Q: Which surface of the target, a putative bacterial gamma-glutamylcyclotransferase, does this nanobody cover?

The target: MADIFTYGSLMYTPVWNTVASGGYKKSFATLENYVRRAVINQEYPVVLPQKNSVGVKGVVYFAVNQTDIRRLDEFEGIYYIRKREPVILENMKTIHAEVYILNDIYSAIASDEEWDQSHFEKSGITIFLTNYNGFSR

The starting nanobody: QVQLQESGGGLVQAGGSLRLSCAVSGIIFSKFPMYWYRQAPGKQRELVAIIITETTTKYADSAKGRFTISRDNTKNTVYLQMDNLKPEDTAVYYCNAVNRFAPYWGQGTQVTVSS

In silico complex, binder last:
């Protein structure tokens, strides 16, 4: 089992439910010392290390079981590595959650632009789900 | 089925030039960063150049100023222009396309630079 911090498409229930089958408590959290960037020509983001950044706001899913972690790993694919990082909960408590971080081998896919989360909420989710052939539950 | 086919390798004297091509099928080519790698005998495969968009490129230090990566999205082809070749550039050159779930590799093309 592990706590999983999400900062992109997996924050949204329609996307999460295509991957995971378990029910999990969740909370808002902040990942420090990273920045979130758009992936070139894609609707989803990556995070990259950057010291003294304002941090990345996201959602932690608590106590995710091993079966669903394997499904998340398959869904995220090779652009990402899963790494344990401190995240700060709304109550200011720090926990260690696992985060899908850009694999340095594929650093070229990251644009210099912030990921447009508002666009994703409005129309990008539909585009993402239409174009995605990810893991089926 | 995704296929990558390199061509344009061969034997060239030091100081000469070669242009490698890689024809790509089975993907929406314009959406993919394309990579050139090389592997000399007894050495690990190393990155040479990356092309993200028609105007956004990155180069390994060994390639800067001598090699130029480019792409033609209408022909689904990526190129590596190699100028001022040196014997240490002798290697098998591979093109590589990567989607979120898998890398795809060509079979490679041999470049041999004689002194």
């Amino acid at each position: 089992m592990a706590d999983i911090f999400t900062y992109g498409s997996l924050m949204y229930t329609p996307v999460w439910n295509t991957v995971a089958s378990g029910g999990y408590k969740k909370s808002f959290a902040t990942l420090e010392n990273y920045v979130r960037r758009a992936v070139i020509n894609q609707e989803y983001p990556v995070v990259l290390p950057q010291k003294n950044s304002v941090g990345v706001k996201g959602v932690v899913y608590f106590a995710v079981n091993q079966t669903d972690i394997r499904r998340l790993d398959e869904f995220e694919g090779i652009y990402y590595i899963r790494k344990r990082e401190p995240v700060i909960l709304e109550n200011m408590k720090t926990i260690h959650a696992e985060v899908y971080i850009l694999n340095d081998i594929y650093s070229a896919i990251a644009s210099d632009e912030e990921w447009d989360q508002s666009h994703f909420e409005k129309s990008g989710i539909t585009i993402f789900l239409t174009n995605y052939n990810g893991f089926s539950r | 089925q995704v296929q990558l086919q390199e061509s344009g390798g061969g034997l060239v004297q030091a100081g000469g030039s070669l242009r490698l091509s890689c024809a790509v099928s089975g993907i929406i080519f314009s959406k993919f960063p394309m990579y050139w790698y090389r592997q000399a005998p007894g050495k690990q495969r190393e990155l040479v150049a990356i092309i993200i968009t028609e105007t956004t490129t990155k180069y390994a230090d060994s390639a800067k100023g001598r090699f130029t990566i480019s792409r033609d999205n209408t022909k689904n082809t990526v190129y590596l222009q190699m100028d001022n070749l040196k014997p240490e550039d002798t290697a098998v050159y591979y093109c590589n396309a990567v989607n979120r779930f898998a890398p795809y590799w060509g079979q490679g093309t041999q470049v041999t630079v004689s002194s």

A: A patch of loops and helices, including target Ile40, Tyr44, Phe75 to Tyr79, Tyr106, Ala108 and Tyr132. It is largely aromatic and aliphatic, with an acidic spot at Glu76. Numbering is sequential along each chain, not by an antibody scheme. Every structure and binding effect here is computed, not measured.

Q: What does swapping the binder's CDR3 residue Asn99 to Tyr do?

A: Predicted binding is much weaker. Asn99 only grazes target Ile78 and Tyr79, and the mutant has no reliable pose. A large ring may not fit there.

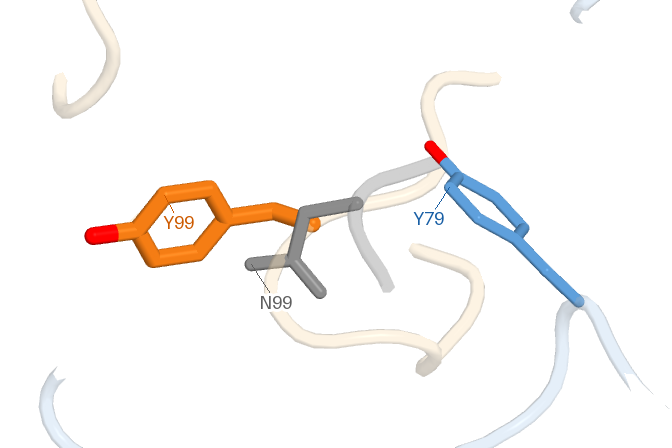
Asn99 to Tyr, overlaid on the earlier pose near target Tyr79, with the old side chain gray, the new one orange and target residues blue. Dashes in these pictures mark polar contacts in a single prediction; the text goes by what most predictions agree on, which may be fewer bonds.

Q: And Phe101 to Gln with Ala102 to Gly, both in CDR3?

A: The mutant underperforms in silico, and its placement is uncertain. Phe101 rests against target Tyr132, while Ala102 brushes Ile78. Losing the aromatic contact or loosening the loop could be responsible.

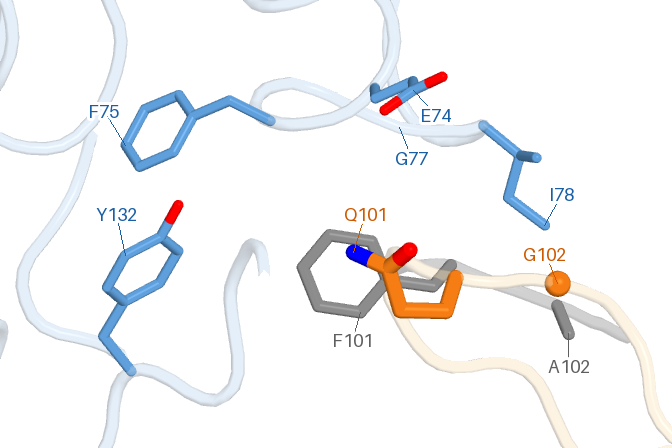
Phe101 to Gln and Ala102 to Gly, near target Phe75, Ile78 and Tyr132.

Q: What about Pro33 to Leu in CDR1, plus Val98 to Pro, Arg100 to Gly and Ala102 to His in CDR3?

A: The modelled interface deteriorates sharply, and no clear pose remains. Val98 lies against target Ile78 and Tyr106. Arg100 contacts Tyr44 and Tyr79, forms a salt bridge with Glu76, and hydrogen-bonds to the backbone of Phe75, Glu76 and Ile78. Losing its side chain is a likely cause, though the four swaps cannot be separated.

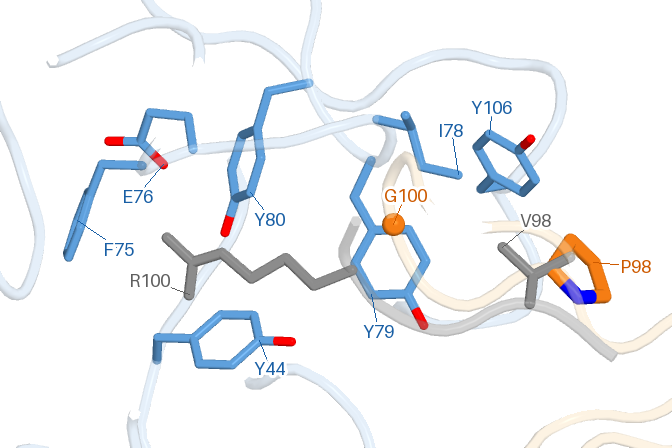
Arg100 to Gly and Val98 to Pro, overlaid on the earlier pose near target Glu76, Ile78 and Tyr106.

Q: How does Asn99 to Arg fare?

A: Predicted affinity is far lower, with no dependable pose. As with tyrosine, the extra size may crowd the space beside target Tyr79.

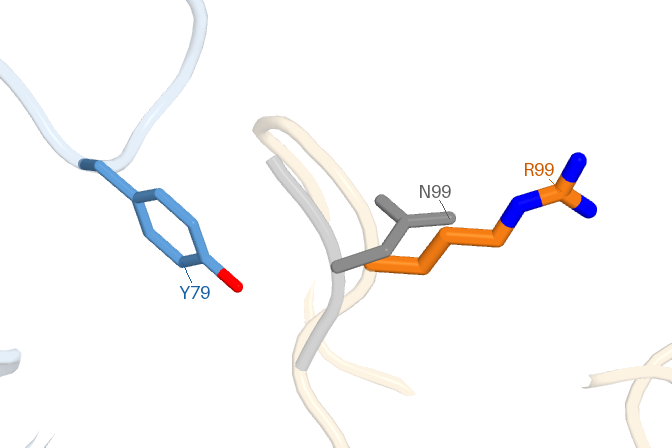
Asn99 to Arg, overlaid on the earlier pose near target Tyr79.

Q: And Pro33 to Gly with Arg100 to Thr?

A: The pair is predicted to diminish binding greatly, leaving the pose unresolved. Pro33 has no steady contact to lose, so suspicion falls on threonine, which is short and cannot form the salt bridge with target Glu76.

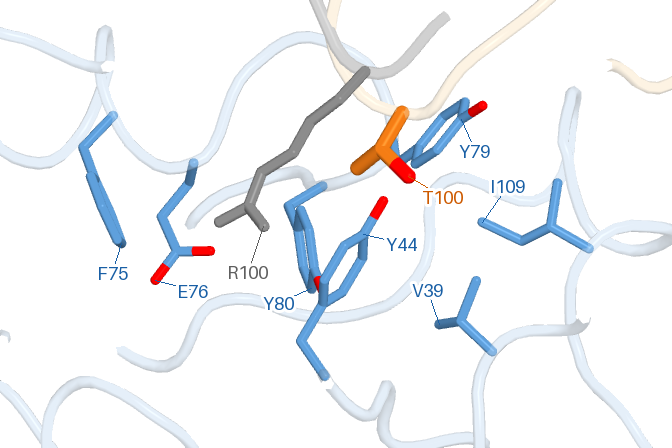
Arg100 to Thr, overlaid on the earlier pose near target Tyr44, Glu76 and Tyr79.

Q: What does Pro33 to Tyr do?

A: Predicted binding is stronger, and this becomes the working design. Tyrosine reaches where proline does not, hydrogen-bonding to the target's Ile40 backbone and leaning on Ile109. Binder Lys58 also gains a hydrogen bond to the Ala108 backbone, while Ile52 loses contact with target Ala108 and Val98 with Ile78.

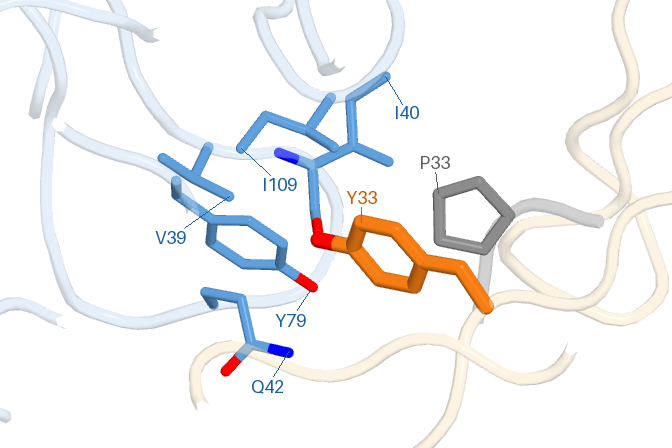
Pro33 to Tyr, near target Ile40 and Ile109.

Q: What about Ile50 to Gly, in CDR2?

A: It badly underperforms the working design in silico and finds no convincing pose. Ile50 now only skims target Ala108, so that contact explains little. It may support neighboring binder side chains.

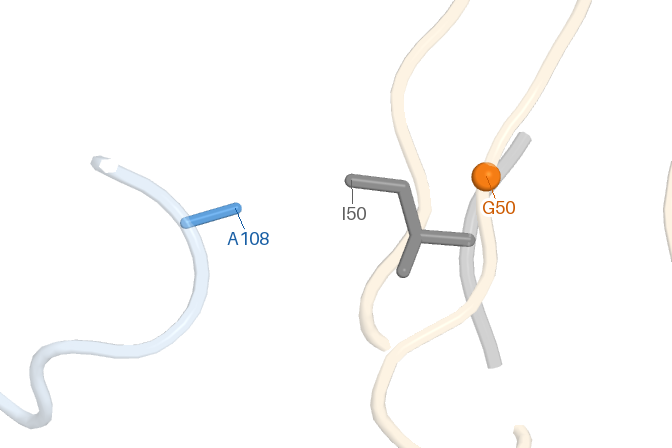
Ile50 to Gly, near target Ala108.

Q: And Tyr35 to Arg in CDR1, Ile52 to Tyr in CDR2, and Val98 to Ala and Pro103 to Gln in CDR3?

A: Predicted affinity is much lower, and the placement is unclear. Ile52 sits against target Ile40 and Val98 against Tyr106, which Tyr35 and Pro103 also touch lightly. Together the swaps probably spoil a nonpolar fit.

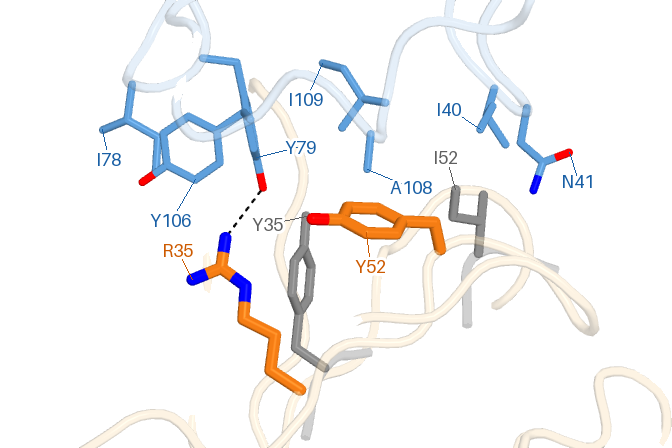
Ile52 to Tyr and Tyr35 to Arg, near target Ile40, Tyr106 and Ile109.

Q: How about Tyr33 to Arg, Thr56 to Ile in CDR2, Asn99 to His and Ala102 to Leu?

A: The modelled interface deteriorates severely, without a trustworthy pose. Tyr33's contacts give way to a charge near target Ile109, and three lightly touching residues grow. Histidine fits the pattern of bulk at 99, but no swap is isolated.

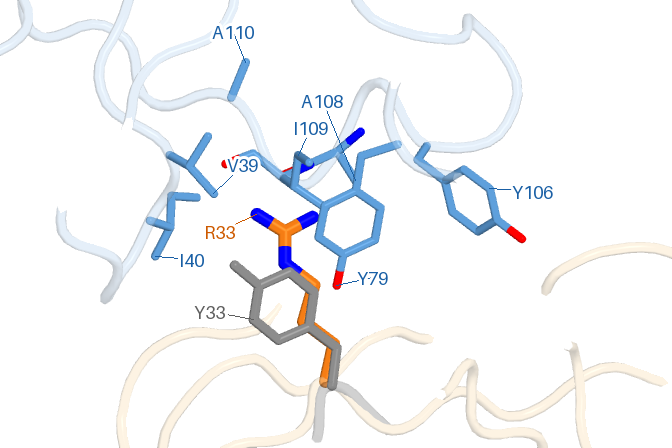
Tyr33 to Arg, overlaid on the earlier pose near target Ile40 and Ile109.

Q: And Arg100 to Lys with Pro103 to Arg?

A: Predicted binding is far weaker, and the pose is uncertain. Lysine keeps the charge for target Glu76 but lacks arginine's flat, hydrogen-bonding tip. Replacing Pro103 also puts a charge near Ile78 and Tyr106. Either could matter.

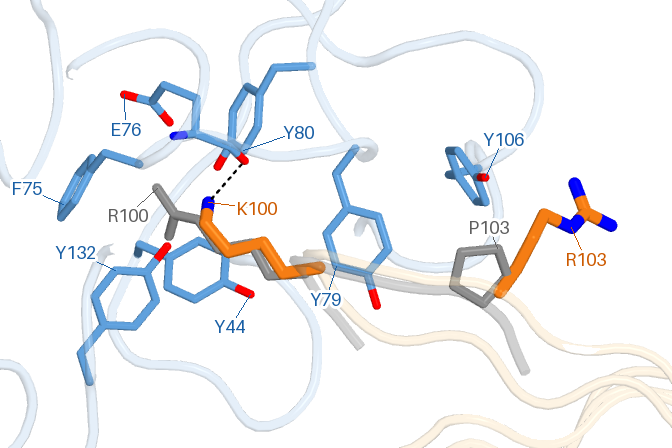
Arg100 to Lys and Pro103 to Arg, near target Glu76, Tyr79 and Tyr106.

Q: What do Tyr33 to Ile and Asn99 to Thr do?

A: Predicted affinity is about the same, so the working design stays. Ile33 keeps the contact with target Ile109 but loses the hydrogen bond, and binder Ile52 regains Ala108. Thr99 grazes Ile78 and Tyr79 as asparagine does, suggesting that a small residue fits.

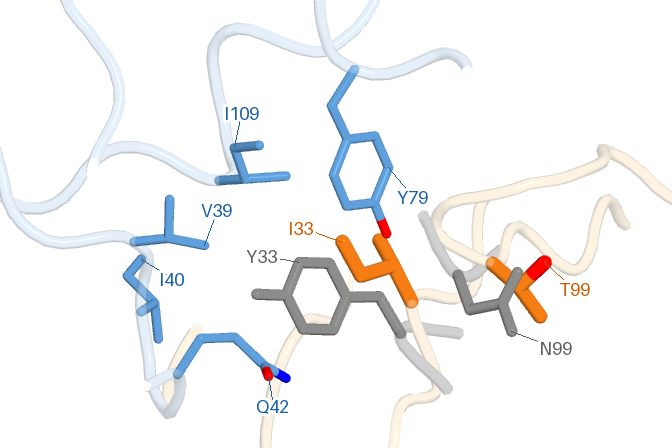
Tyr33 to Ile and Asn99 to Thr, near target Ile40, Tyr79 and Ile109.

Q: And Ile50 to Trp?

A: This swap is predicted to diminish binding heavily, and no reliable pose emerges. With glycine also faring poorly, the spot facing target Ala108 seems to need a medium-sized side chain.

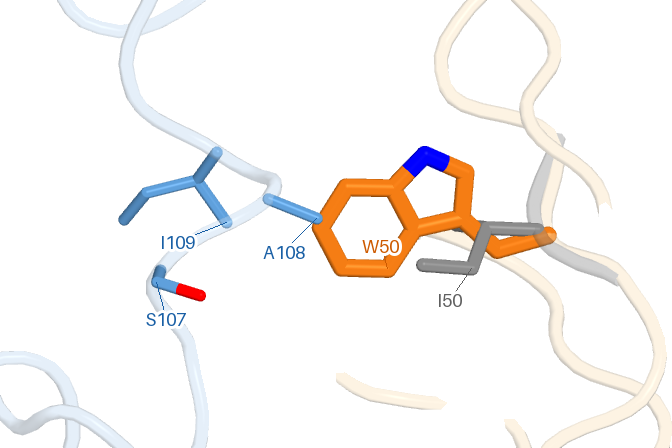
Ile50 to Trp, overlaid on the earlier pose near target Ala108.

Q: What about Tyr33 to Val with Pro103 to Glu?

A: The mutant outperforms the working design in silico and replaces it. Val33 gives up tyrosine's contacts and just brushes target Tyr79, while Glu103 turns proline's light touch into a hydrogen bond with Tyr106. That bond may explain the gain, though neither swap appears alone.

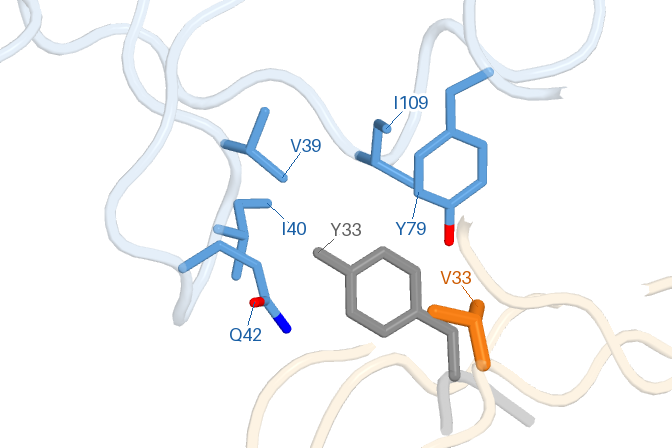
Tyr33 to Val, near target Ile40, Tyr79 and Ile109.

Q: How does Arg100 to Leu fare?

A: Predicted binding is much weaker, with no settled pose. Leucine could touch the target's aromatic rings, but its side chain offers neither the Glu76 salt bridge nor hydrogen bonds. This single swap suggests that nonpolar contact is not enough here.

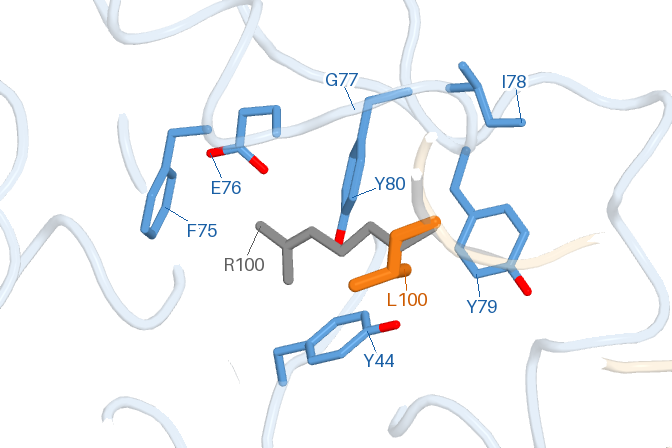
Arg100 to Leu, overlaid on the earlier pose near target Tyr44, Glu76 and Tyr79.

Q: And Ile28 to Asp, in CDR1?

A: Predicted affinity is essentially unchanged, and the swap is not kept. Neither residue makes steady contact with the target.

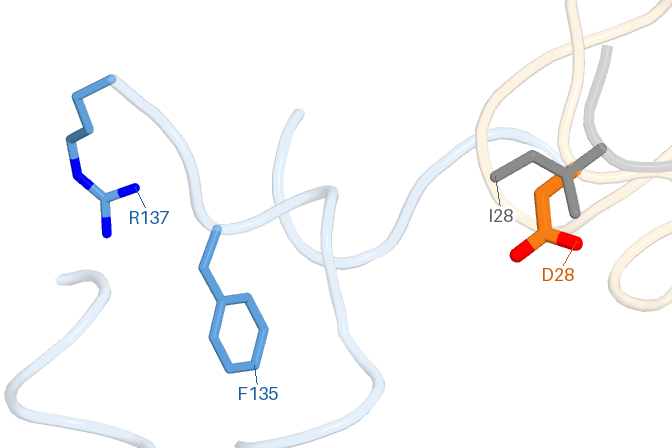
Ile28 to Asp, with target Phe135 and Arg137.

Q: What about Thr55 to Ser and Thr56 to Ile in CDR2, with Phe101 to Trp and Glu103 to Leu?

A: The modelled interface improves, and all four enter the working design. Trp101 keeps phenylalanine's contact with target Tyr132, trades Gly77 for Phe75, and hydrogen-bonds to the Glu74 and Phe75 backbone, plausibly through its ring NH. Leu103 exchanges the Tyr106 hydrogen bond for nonpolar contact with Ile78. Position 56 still meets Ile40, and 55 stays clear. The credit belongs to the set.

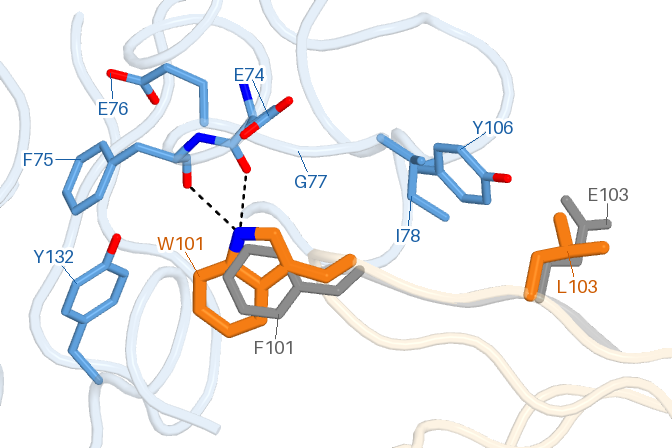
Phe101 to Trp and Glu103 to Leu, near target Glu74, Phe75, Ile78 and Tyr132.

Q: And Thr53 to Asn in CDR2, with Arg100 to Lys, Ala102 to Asp and Leu103 to Trp?

A: Predicted affinity is far lower, which the contacts do not readily explain. Asn53 hydrogen-bonds to target Asn41, which threonine simply touches. Asp102 gains a salt bridge with Arg137, Trp103 still meets Ile78, and Lys100 keeps arginine's contacts except Tyr80. New polar bonds evidently need not mean a better prediction.

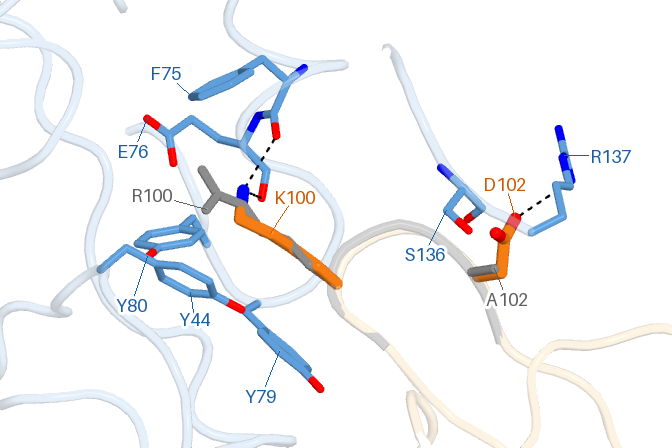
Arg100 to Lys and Ala102 to Asp, near target Glu76, Tyr80 and Arg137.

Q: Which design is best overall?

A: The working design, with Val33, Ser55, Ile56, Trp101 and Leu103. Its modelled interface is confident, and its predicted binding is far stronger than the start's.

Its sequence: QVQLQESGGGLVQAGGSLRLSCAVSGIIFSKFVMYWYRQAPGKQRELVAIIITESITKYADSAKGRFTISRDNTKNTVYLQMDNLKPEDTAVYYCNAVNRWALYWGQGTQVTVSS

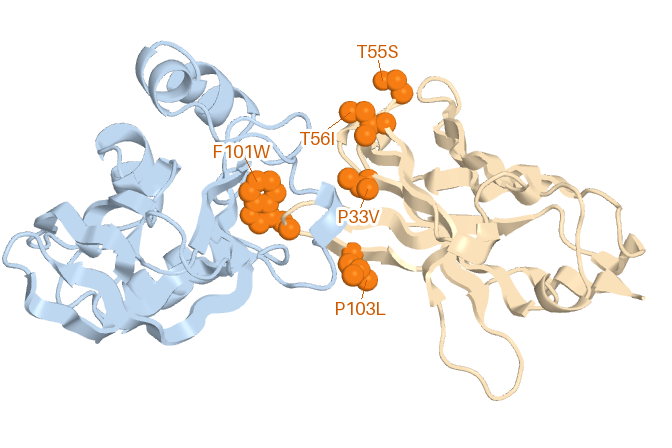
The final complex, with the target pale blue, the binder pale orange and side chains that differ from the start as orange spheres.

Q: What does this target want from a binder?

A: The predictions favor Arg100 as the anchor, paired with target Glu76 and bonded to the nearby backbone. Beside it they favor an aromatic residue at 101, with tryptophan in the best design meeting target Phe75 and Tyr132. Aliphatic side chains surround this core: Val98 on target Tyr106, Leu103 on Ile78, and Ile52 and Ile56 on Ile40. Binder Thr53 adds contact with Asn41, and Lys58 with Ala108. Positions 33 and 103 each accept several side chains, and 28 appears to matter little.

The predictions argue against replacing Arg100, putting a large residue at 99, or making Ile50 much smaller or larger.